Researcher: A tyrosine on a helix marks this site on the target, the small subunit of an NAD(P)H nitrite reductase from Actinomycetota.

The target sequence is: MTATTPAGTLVAVCSYDDLAPDLGVAALVDGEQIAVFLLADGSLWAVQNLCPFSGAHVISRGITGTRGDTPTIASPVYKQVFSLVSGECMATMDKGPLPGRSPNLATYPVTLDNGQVNICVPDRT

The starting nanobody, numbered sequentially along its chain, is: EVQLVESGGGLVQPGGSLRLSCAASGRTDDIYVVGWFRQAPGKGRELVASINYLLDKTYYPDSVEGRFTISRDNAKRMVYLQMNSLRAEDTAVYYCAARVRGEFVNGSMYWGQGTQVTVSS

Predicted starting complex, target first:
């Protein structure tokens, strides 16, 4: 299904059956690695898989958590903590991001349709 | 759009039991997760049970594991929370909430208005 949402195109990334609560999976979408998480409350979150502090595609292998009501993901390399909601880096662990990189993760809206998990990717012309 | 209505709350003694009900209407065929949450005064909402219709799995945090059971009756469009061995710290407003497939599922849920559970001597 090609549903147009705010500012993007829906792209299939995995089957819902590929997911387990509190575990991430990585998917390749238009040349970018995307980390997808299912949480115990059934929410789905998608962020870039590239950790801007380590430079490795490892966010999907991180540990999920919460800060207040905000679901979070901790990078496995240096333990930076990011909001799954906004992508904001909430704990830098006394490191800066690699040159030319934001400390924050890109985020993607997620839909679930017919057992298929999709993300909304900005259109490119 | 999904509407959820909780019922079954009330006053109960410690060690007692209570069954909460959540009646769903609207786009109920698209619901893929139902959760029960509670909120005590001055605290955030806490997930206490969920049932995932697509994975056929339930979840309970340690605080209620073994005491609370979530279940559903698809024919009646009902979800239940059986609460046993109740304690004073279980006192809260209890909400049912649902996630619907085909919409953006980044954290958004449809919420009921809540039902009060009070555990007191």
């Amino acid at each position: 299904m090609t549903a147009t949402t705010p500012a993007g195109t829906l792209v299939a990334v995995c089957s819902y059956d590929d997911l387990a609560p509190d575990l991430g999976v990585a998917a390749l979408v238009d040349g970018e690695q995307i980390a997808v998480f299912l949480l115990a409350d059934g929410s789905l979150w998608a962020v870039q898989n590239l950790c801007p502090f380590s430079g490795a595609h490892v966010i999907s292998r991180g540990i999920t958590g919460t800060r207040g009501d905000t679901p979070t993901i901790a990078s496995p390399v240096y333990k930076q903590v990011f909001s799954l909601v906004s992508g904001e880096c909430m704990a830098t662990m006394d490191k800066g991001p690699l040159p030319g990189r934001s400390p924050n993760l890109a985020t993607y809206p997620v839909t679930l349709d017919n057992g298929q998990v999709n993300i909304c990717v900005p259109d490119r012309t | 759009e999904v509407q959820l209505v909780e019922s079954g709350g009330g006053l109960v003694q410690p060690g007692g039991s209570l069954r909460l009900s959540c009646a769903a209407s609207g786009r109920t065929d698209d619901i893929y997760v139902v959760g029960w949450f509670r909120q005590a005064p001055g605290k955030g909402r806490e997930l206490v049970a969920s049932i995932n219709y697509l994975l056929d799995k339930t979840y309970y945090p340690d605080s209620v594991e073994g005491r609370f059971t979530i279940s559903r009756d698809n024919a009646k469009r009902m979800v239940y929370l059986q609460m046993n061995s109740l304690r004073a710290e279980d006192t809260a407003v209890y909400y049912c909430a649902a996630r619907v497939r085909g919409e953006f599922v980044n954290g958004s849920m449809y919420w009921g208005q809540g039902t009060q559970v009070t555990v007191s001597s």

How do the two meet?

Modeller: All the structures and outcomes here are computed, and none is measured. The binder's Tyr32, Asn52, Leu54 and Leu55 surround that tyrosine, the target's Tyr16. Arg99 in CDR3 forms a salt bridge with the target's Asp41, and the rest of CDR3 follows the target strand from Val110 to Leu112.

Researcher: With that as the working design, what does G107S in CDR3 do?

Modeller: It is predicted to bind about as well, and is not kept. Glycine only grazes the target's Ser43 and Trp45, and serine makes no lasting contact. The neighboring Asn106 loses its hydrogen bonds to target backbone at no evident cost.

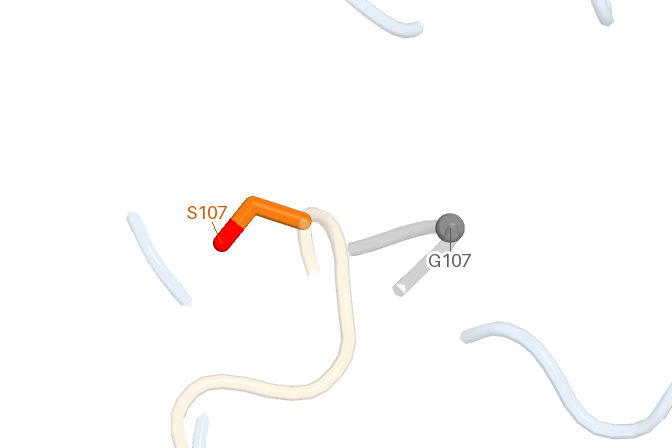
G107S, with no target residue near enough to draw; close-ups show old side chains in gray, new ones in orange and target residues in blue. Each close-up shows one of several predicted models, with close polar atoms joined by dashes; some don't hold up in repeat predictions, and the text doesn't count them.

Researcher: What about Y32N in CDR1?

Modeller: The calculation strongly disfavors it and finds no reliable pose. Tyr32 lies against the target's Tyr16 and Leu112 while hydrogen bonding to the Gly42 backbone. Asparagine is probably too short and polar to do both jobs.

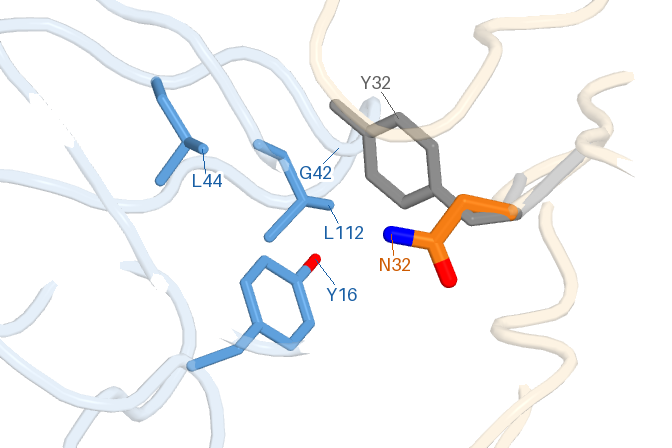
Y32N with target Tyr16, Gly42, Leu44 and Leu112.

Researcher: And E103F in CDR3?

Modeller: The prediction is essentially unchanged, so Glu103 stays. Both side chains merely brush the target strand around Val110 and Thr111, so the ring seems to find little to bury itself against.

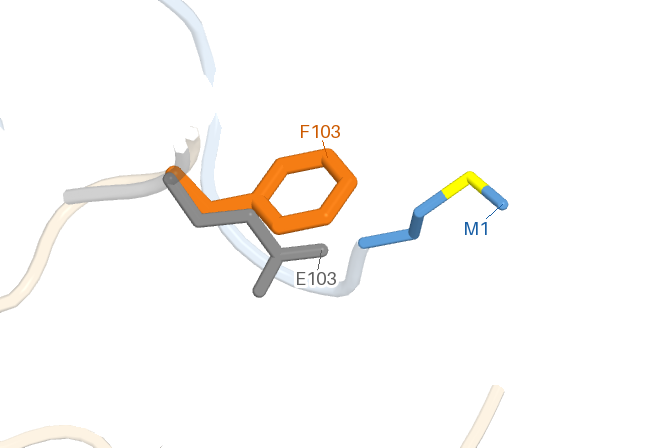
E103F with target Met1.

Researcher: How does R99E+G102V+F104W+N106V fare?

Modeller: It is far less likely to bind, by the model, and has no dependable pose. Glu99 would put an acid beside the target's Asp41, and Val106 lacks the amide with which asparagine can bond to target backbone. Either could hurt, but the four swaps cannot be separated.

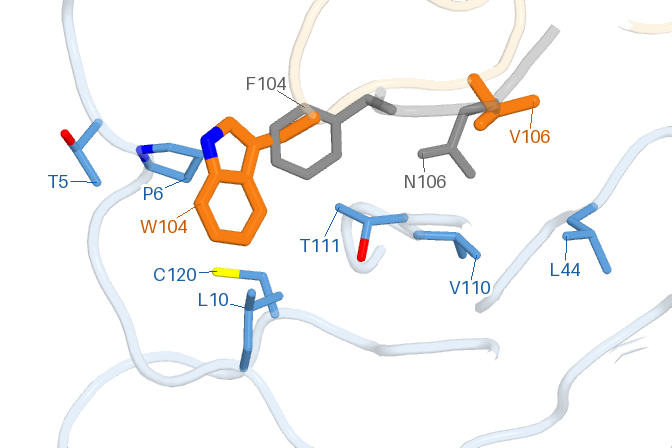
F104W and N106V with target Pro6, Leu44, Val110 and Thr111.

Researcher: Next is Y32F+Y59D+R99L+N106K.

Modeller: This variant is predicted to bind much worse, with no settled placement. Phe32 has no hydroxyl to offer the target's Gly42, Leu99 cannot pair with Asp41, and Asp59 removes a ring that rests on Ala40. Any of these, or Lys106, may contribute.

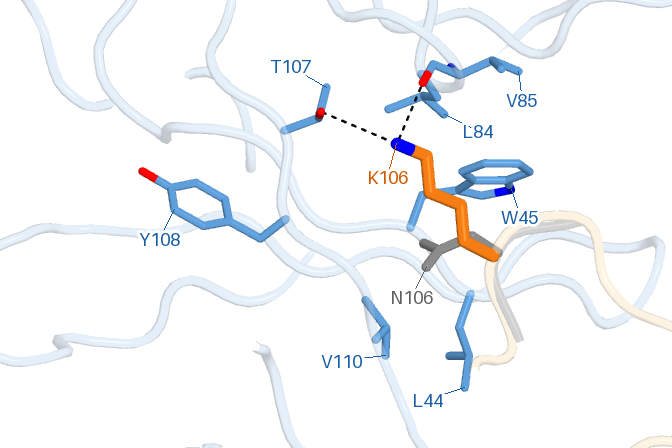
N106K with target Leu44, Trp45, Tyr108 and Val110.

Researcher: What happens with S50N+N52K+L54G+G102S, mostly in CDR2?

Modeller: The calculation heavily disfavors it, and the pose is uncertain. In the working design, Ser50 bonds to the target's Ala40 backbone, Asn52 bonds to Tyr16, and Leu54 covers Tyr16 and Leu112. A long lysine and a bare glycine plausibly spoil that enclosure.

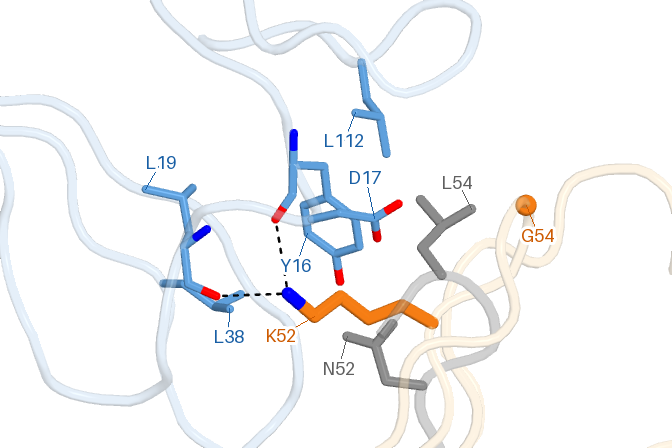
N52K and L54G with target Tyr16, Asp17, Leu38 and Leu112.

Researcher: What does the charge reversal R101E do in CDR3?

Modeller: It is predicted to bind better and becomes the working design. Arginine hardly reaches the target's Leu112. Glutamate rests against it and hydrogen bonds to the backbone of Asn114 and Gly115. Backbone NH groups in a loop are good partners for a carboxylate, which likely explains the gain.

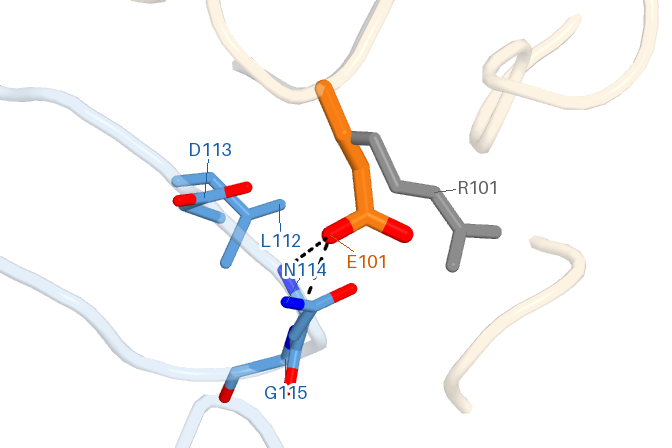
R101E with target Leu112, Asp113, Asn114 and Gly115.

Researcher: On that background, how is Y32E+L55F+F104K+N106M?

Modeller: Binding is much less likely, by the model, and no trustworthy pose emerges. Charges replace two rings: Tyr32, on the target's Tyr16 and Leu112, and Phe104, on Pro6, Pro109 and Thr111. Those largely nonpolar surfaces probably suit charges poorly, though no swap is isolated.

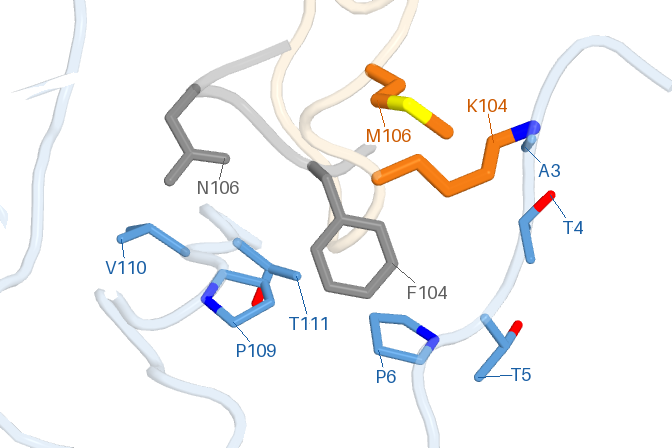
N106M and F104K with target Pro6, Pro109, Val110 and Thr111.

Researcher: And Y32L+L54N+R99Y+N106G?

Modeller: It too is predicted to bind far worse, without a convincing pose. Leu32 stays hydrophobic but cannot donate a side-chain hydrogen bond to the target's Gly42, while Asn54 makes the cover over Tyr16 polar. Positions 99 and 106 also change, so the cause stays open.

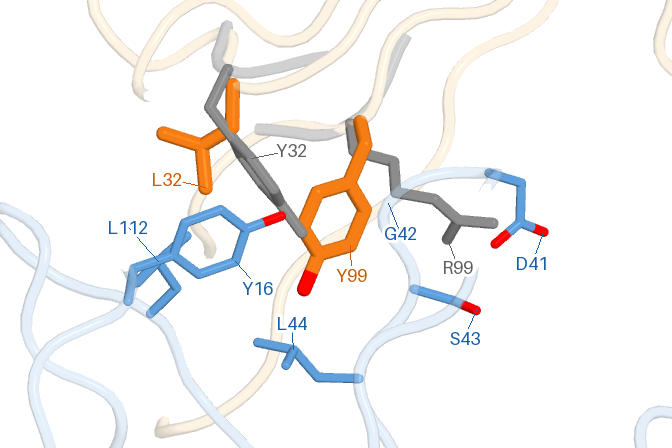
R99Y and Y32L with target Tyr16, Asp41, Gly42 and Leu112.

Researcher: What about M109G, late in CDR3?

Modeller: The calculation favors it, and it joins Glu101 in the working design. Methionine only skims the target's Asp41, and glycine makes no stable contact. The binder's Phe37 now meets Asp41, while Arg99 leaves Gly42. Removing bulk may let that target loop settle against the framework.

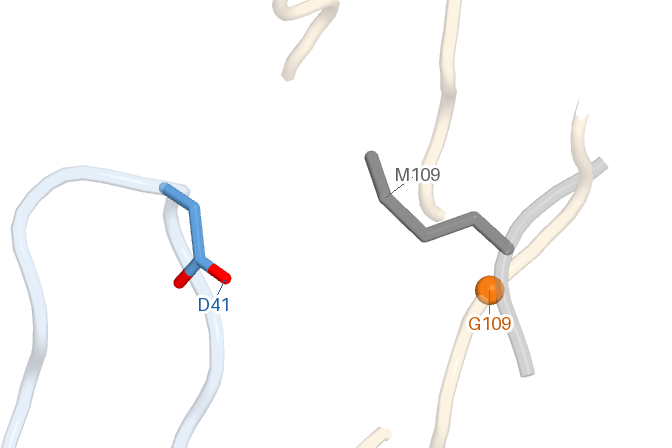
M109G with target Asp41.

Researcher: How does L55R+R99N+G102D+G107L come out?

Modeller: It is predicted to bind much worse. Arg55 adds hydrogen bonds to the target backbone at Tyr16 and Leu19, and Leu107 reaches Pro6 and Pro109. However, Asn99 loses the salt bridge, and Asp102, though keeping its backbone bond to Leu112, sits near the target's Asp113. That repulsion may help outweigh the new contacts.

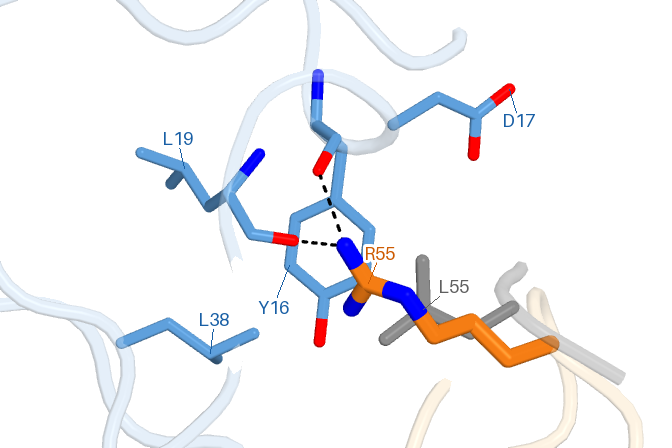
L55R with target Tyr16, Asp17, Leu19 and Leu38.

Researcher: And V33F+E101K+F104Y+N106T?

Modeller: The calculation disfavors this by a wide margin. Lys101 gives up glutamate's bonds to the target's Asn114 and Gly115, and Thr106 retains only the Trp45 contact. Phe33 and Tyr104 both still lie against the target. Position 101 is a reasonable suspect, given the earlier preference for glutamate over arginine.

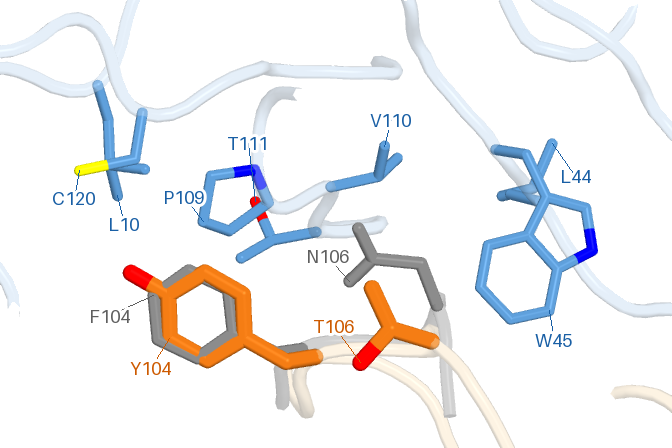
F104Y and N106T with target Leu44, Trp45, Pro109 and Val110.

Researcher: What does R99H do alone?

Modeller: It is about as likely to bind, by the model, and Arg99 stays. Histidine keeps the contact with the target's Ser43 but loses the salt bridge to Asp41. That bridge therefore looks dispensable here, and its loss is a weak explanation for the earlier setbacks.

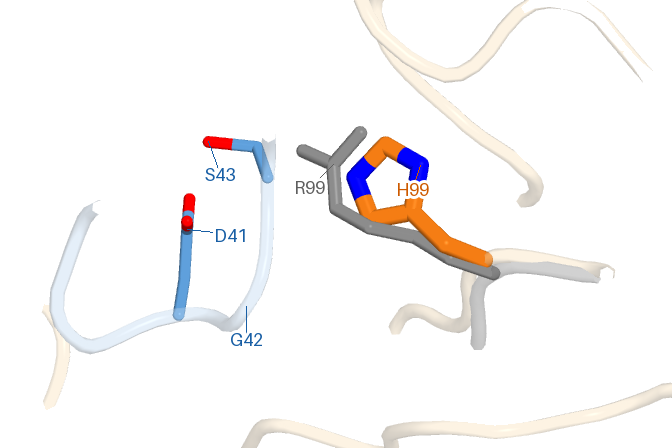
R99H with target Asp41, Gly42 and Ser43.

Researcher: Next is Y32R+E101T+N106D+S108G.

Modeller: Predicted binding is far worse, with no credible pose. The variant removes the Tyr32 ring and the Glu101 carboxylate, both supported by single swaps. Asp106 also cannot donate side-chain hydrogen bonds to the target's backbone carbonyls. Ser108 has no regular contact to lose.

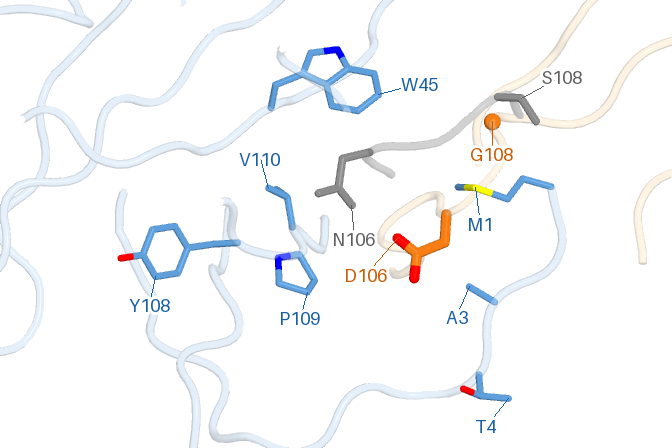
N106D and S108G with target Trp45, Tyr108, Pro109 and Val110.

Researcher: What about V33N+N52D+V100L+F104Y?

Modeller: This is more likely to bind, by the model, and all four swaps carry forward. Asp52 keeps the hydrogen bond to the target's Tyr16 and now also presses against it. Asn33 touches Gly42 as valine does, Tyr104 trades Thr5 for Val110, and Leu100 stays off the target. The binder's Val105 gains a backbone bond with Leu44. The credit belongs to the set.

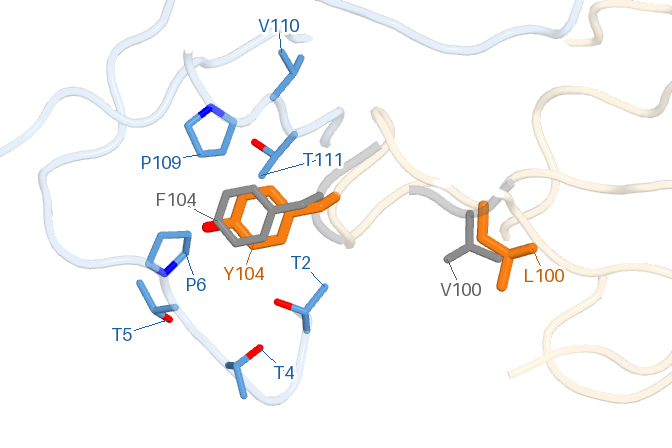
F104Y and V100L with target Pro6, Pro109, Val110 and Thr111.

Researcher: From there, how does N33F+E103Q+N106S+S108P do?

Modeller: It is predicted to bind better and becomes the working design. Phe33 extends the contact from the target's Gly42 across Ala40 and Asp41. Ser106 stays on Trp45 and bonds to the Leu44 backbone, leaving Pro109 and Val110. Gln103 remains peripheral, and Pro108 may stiffen CDR3 without touching the target. The set gains even though the binder's Ser50 loses its bond to Ala40. Phe33 also appears in a strongly disfavored variant, so its companions evidently matter.

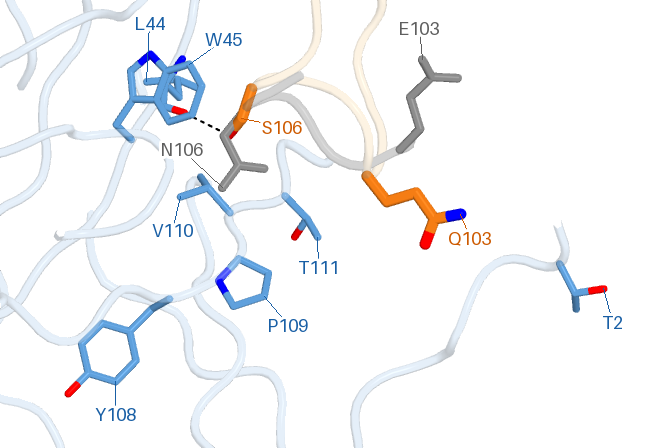
N106S and E103Q with target Leu44, Trp45, Val110 and Thr111.

Researcher: What does D52N do in CDR2?

Modeller: The calculation strongly disfavors it, so Asp52 stays. The contacts do not explain this: both residues touch and hydrogen bond to the target's Tyr16, and the binder's Tyr104 even gains contacts. A carboxylate may accept the tyrosine's hydrogen bond more strongly, although the earlier working designs manage with asparagine.

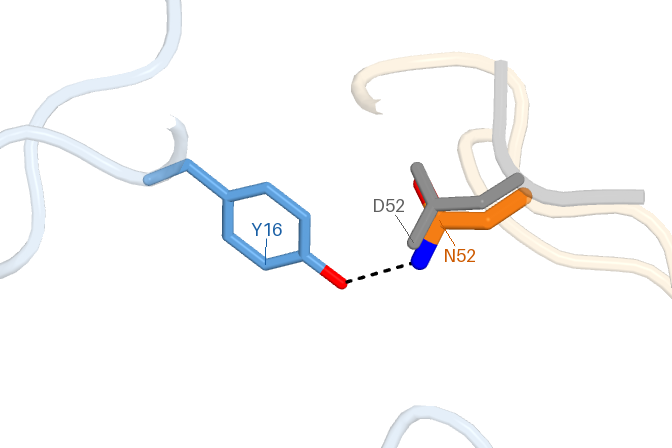
D52N with target Tyr16.

Researcher: Which design is best overall?

Modeller: The one carrying V33F+N52D+V100L+R101E+E103Q+F104Y+N106S+S108P+M109G. It is predicted to bind far better than the start, with a confidently modelled interface.

Its sequence is: EVQLVESGGGLVQPGGSLRLSCAASGRTDDIYFVGWFRQAPGKGRELVASIDYLLDKTYYPDSVEGRFTISRDNAKRMVYLQMNSLRAEDTAVYYCAARLEGQYVSGPGYWGQGTQVTVSS

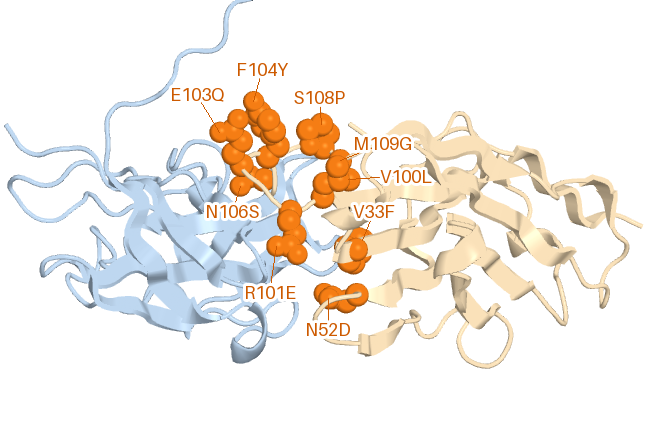
The final complex, with the target pale blue, the binder pale orange and side chains changed from the start as orange spheres.

Researcher: So what does this target want from a binder?

Modeller: The predictions favor enclosing the target's Tyr16 with tyrosine at binder position 32, aspartate at 52 and leucines at 54 and 55. They favor glutamate at 101 for the backbone of Asn114 and Gly115, and little bulk at 109. Single swaps support the choices at 32, 52, 101 and 109.

In the best design, the binder's Gly102 and Val105 pair with target backbone at Leu112 and Leu44, a small polar Ser106 fits beside Trp45, and Phe33 covers Ala40 through Gly42. Position 99 accepts arginine or histidine, while 103 and 107 tolerate the single swaps tried.

The calculations argue against asparagine at 32, or at 52 in the final setting, and against a positive charge at 101. More tentatively, they warn against an acid at 102, close to the target's Asp113.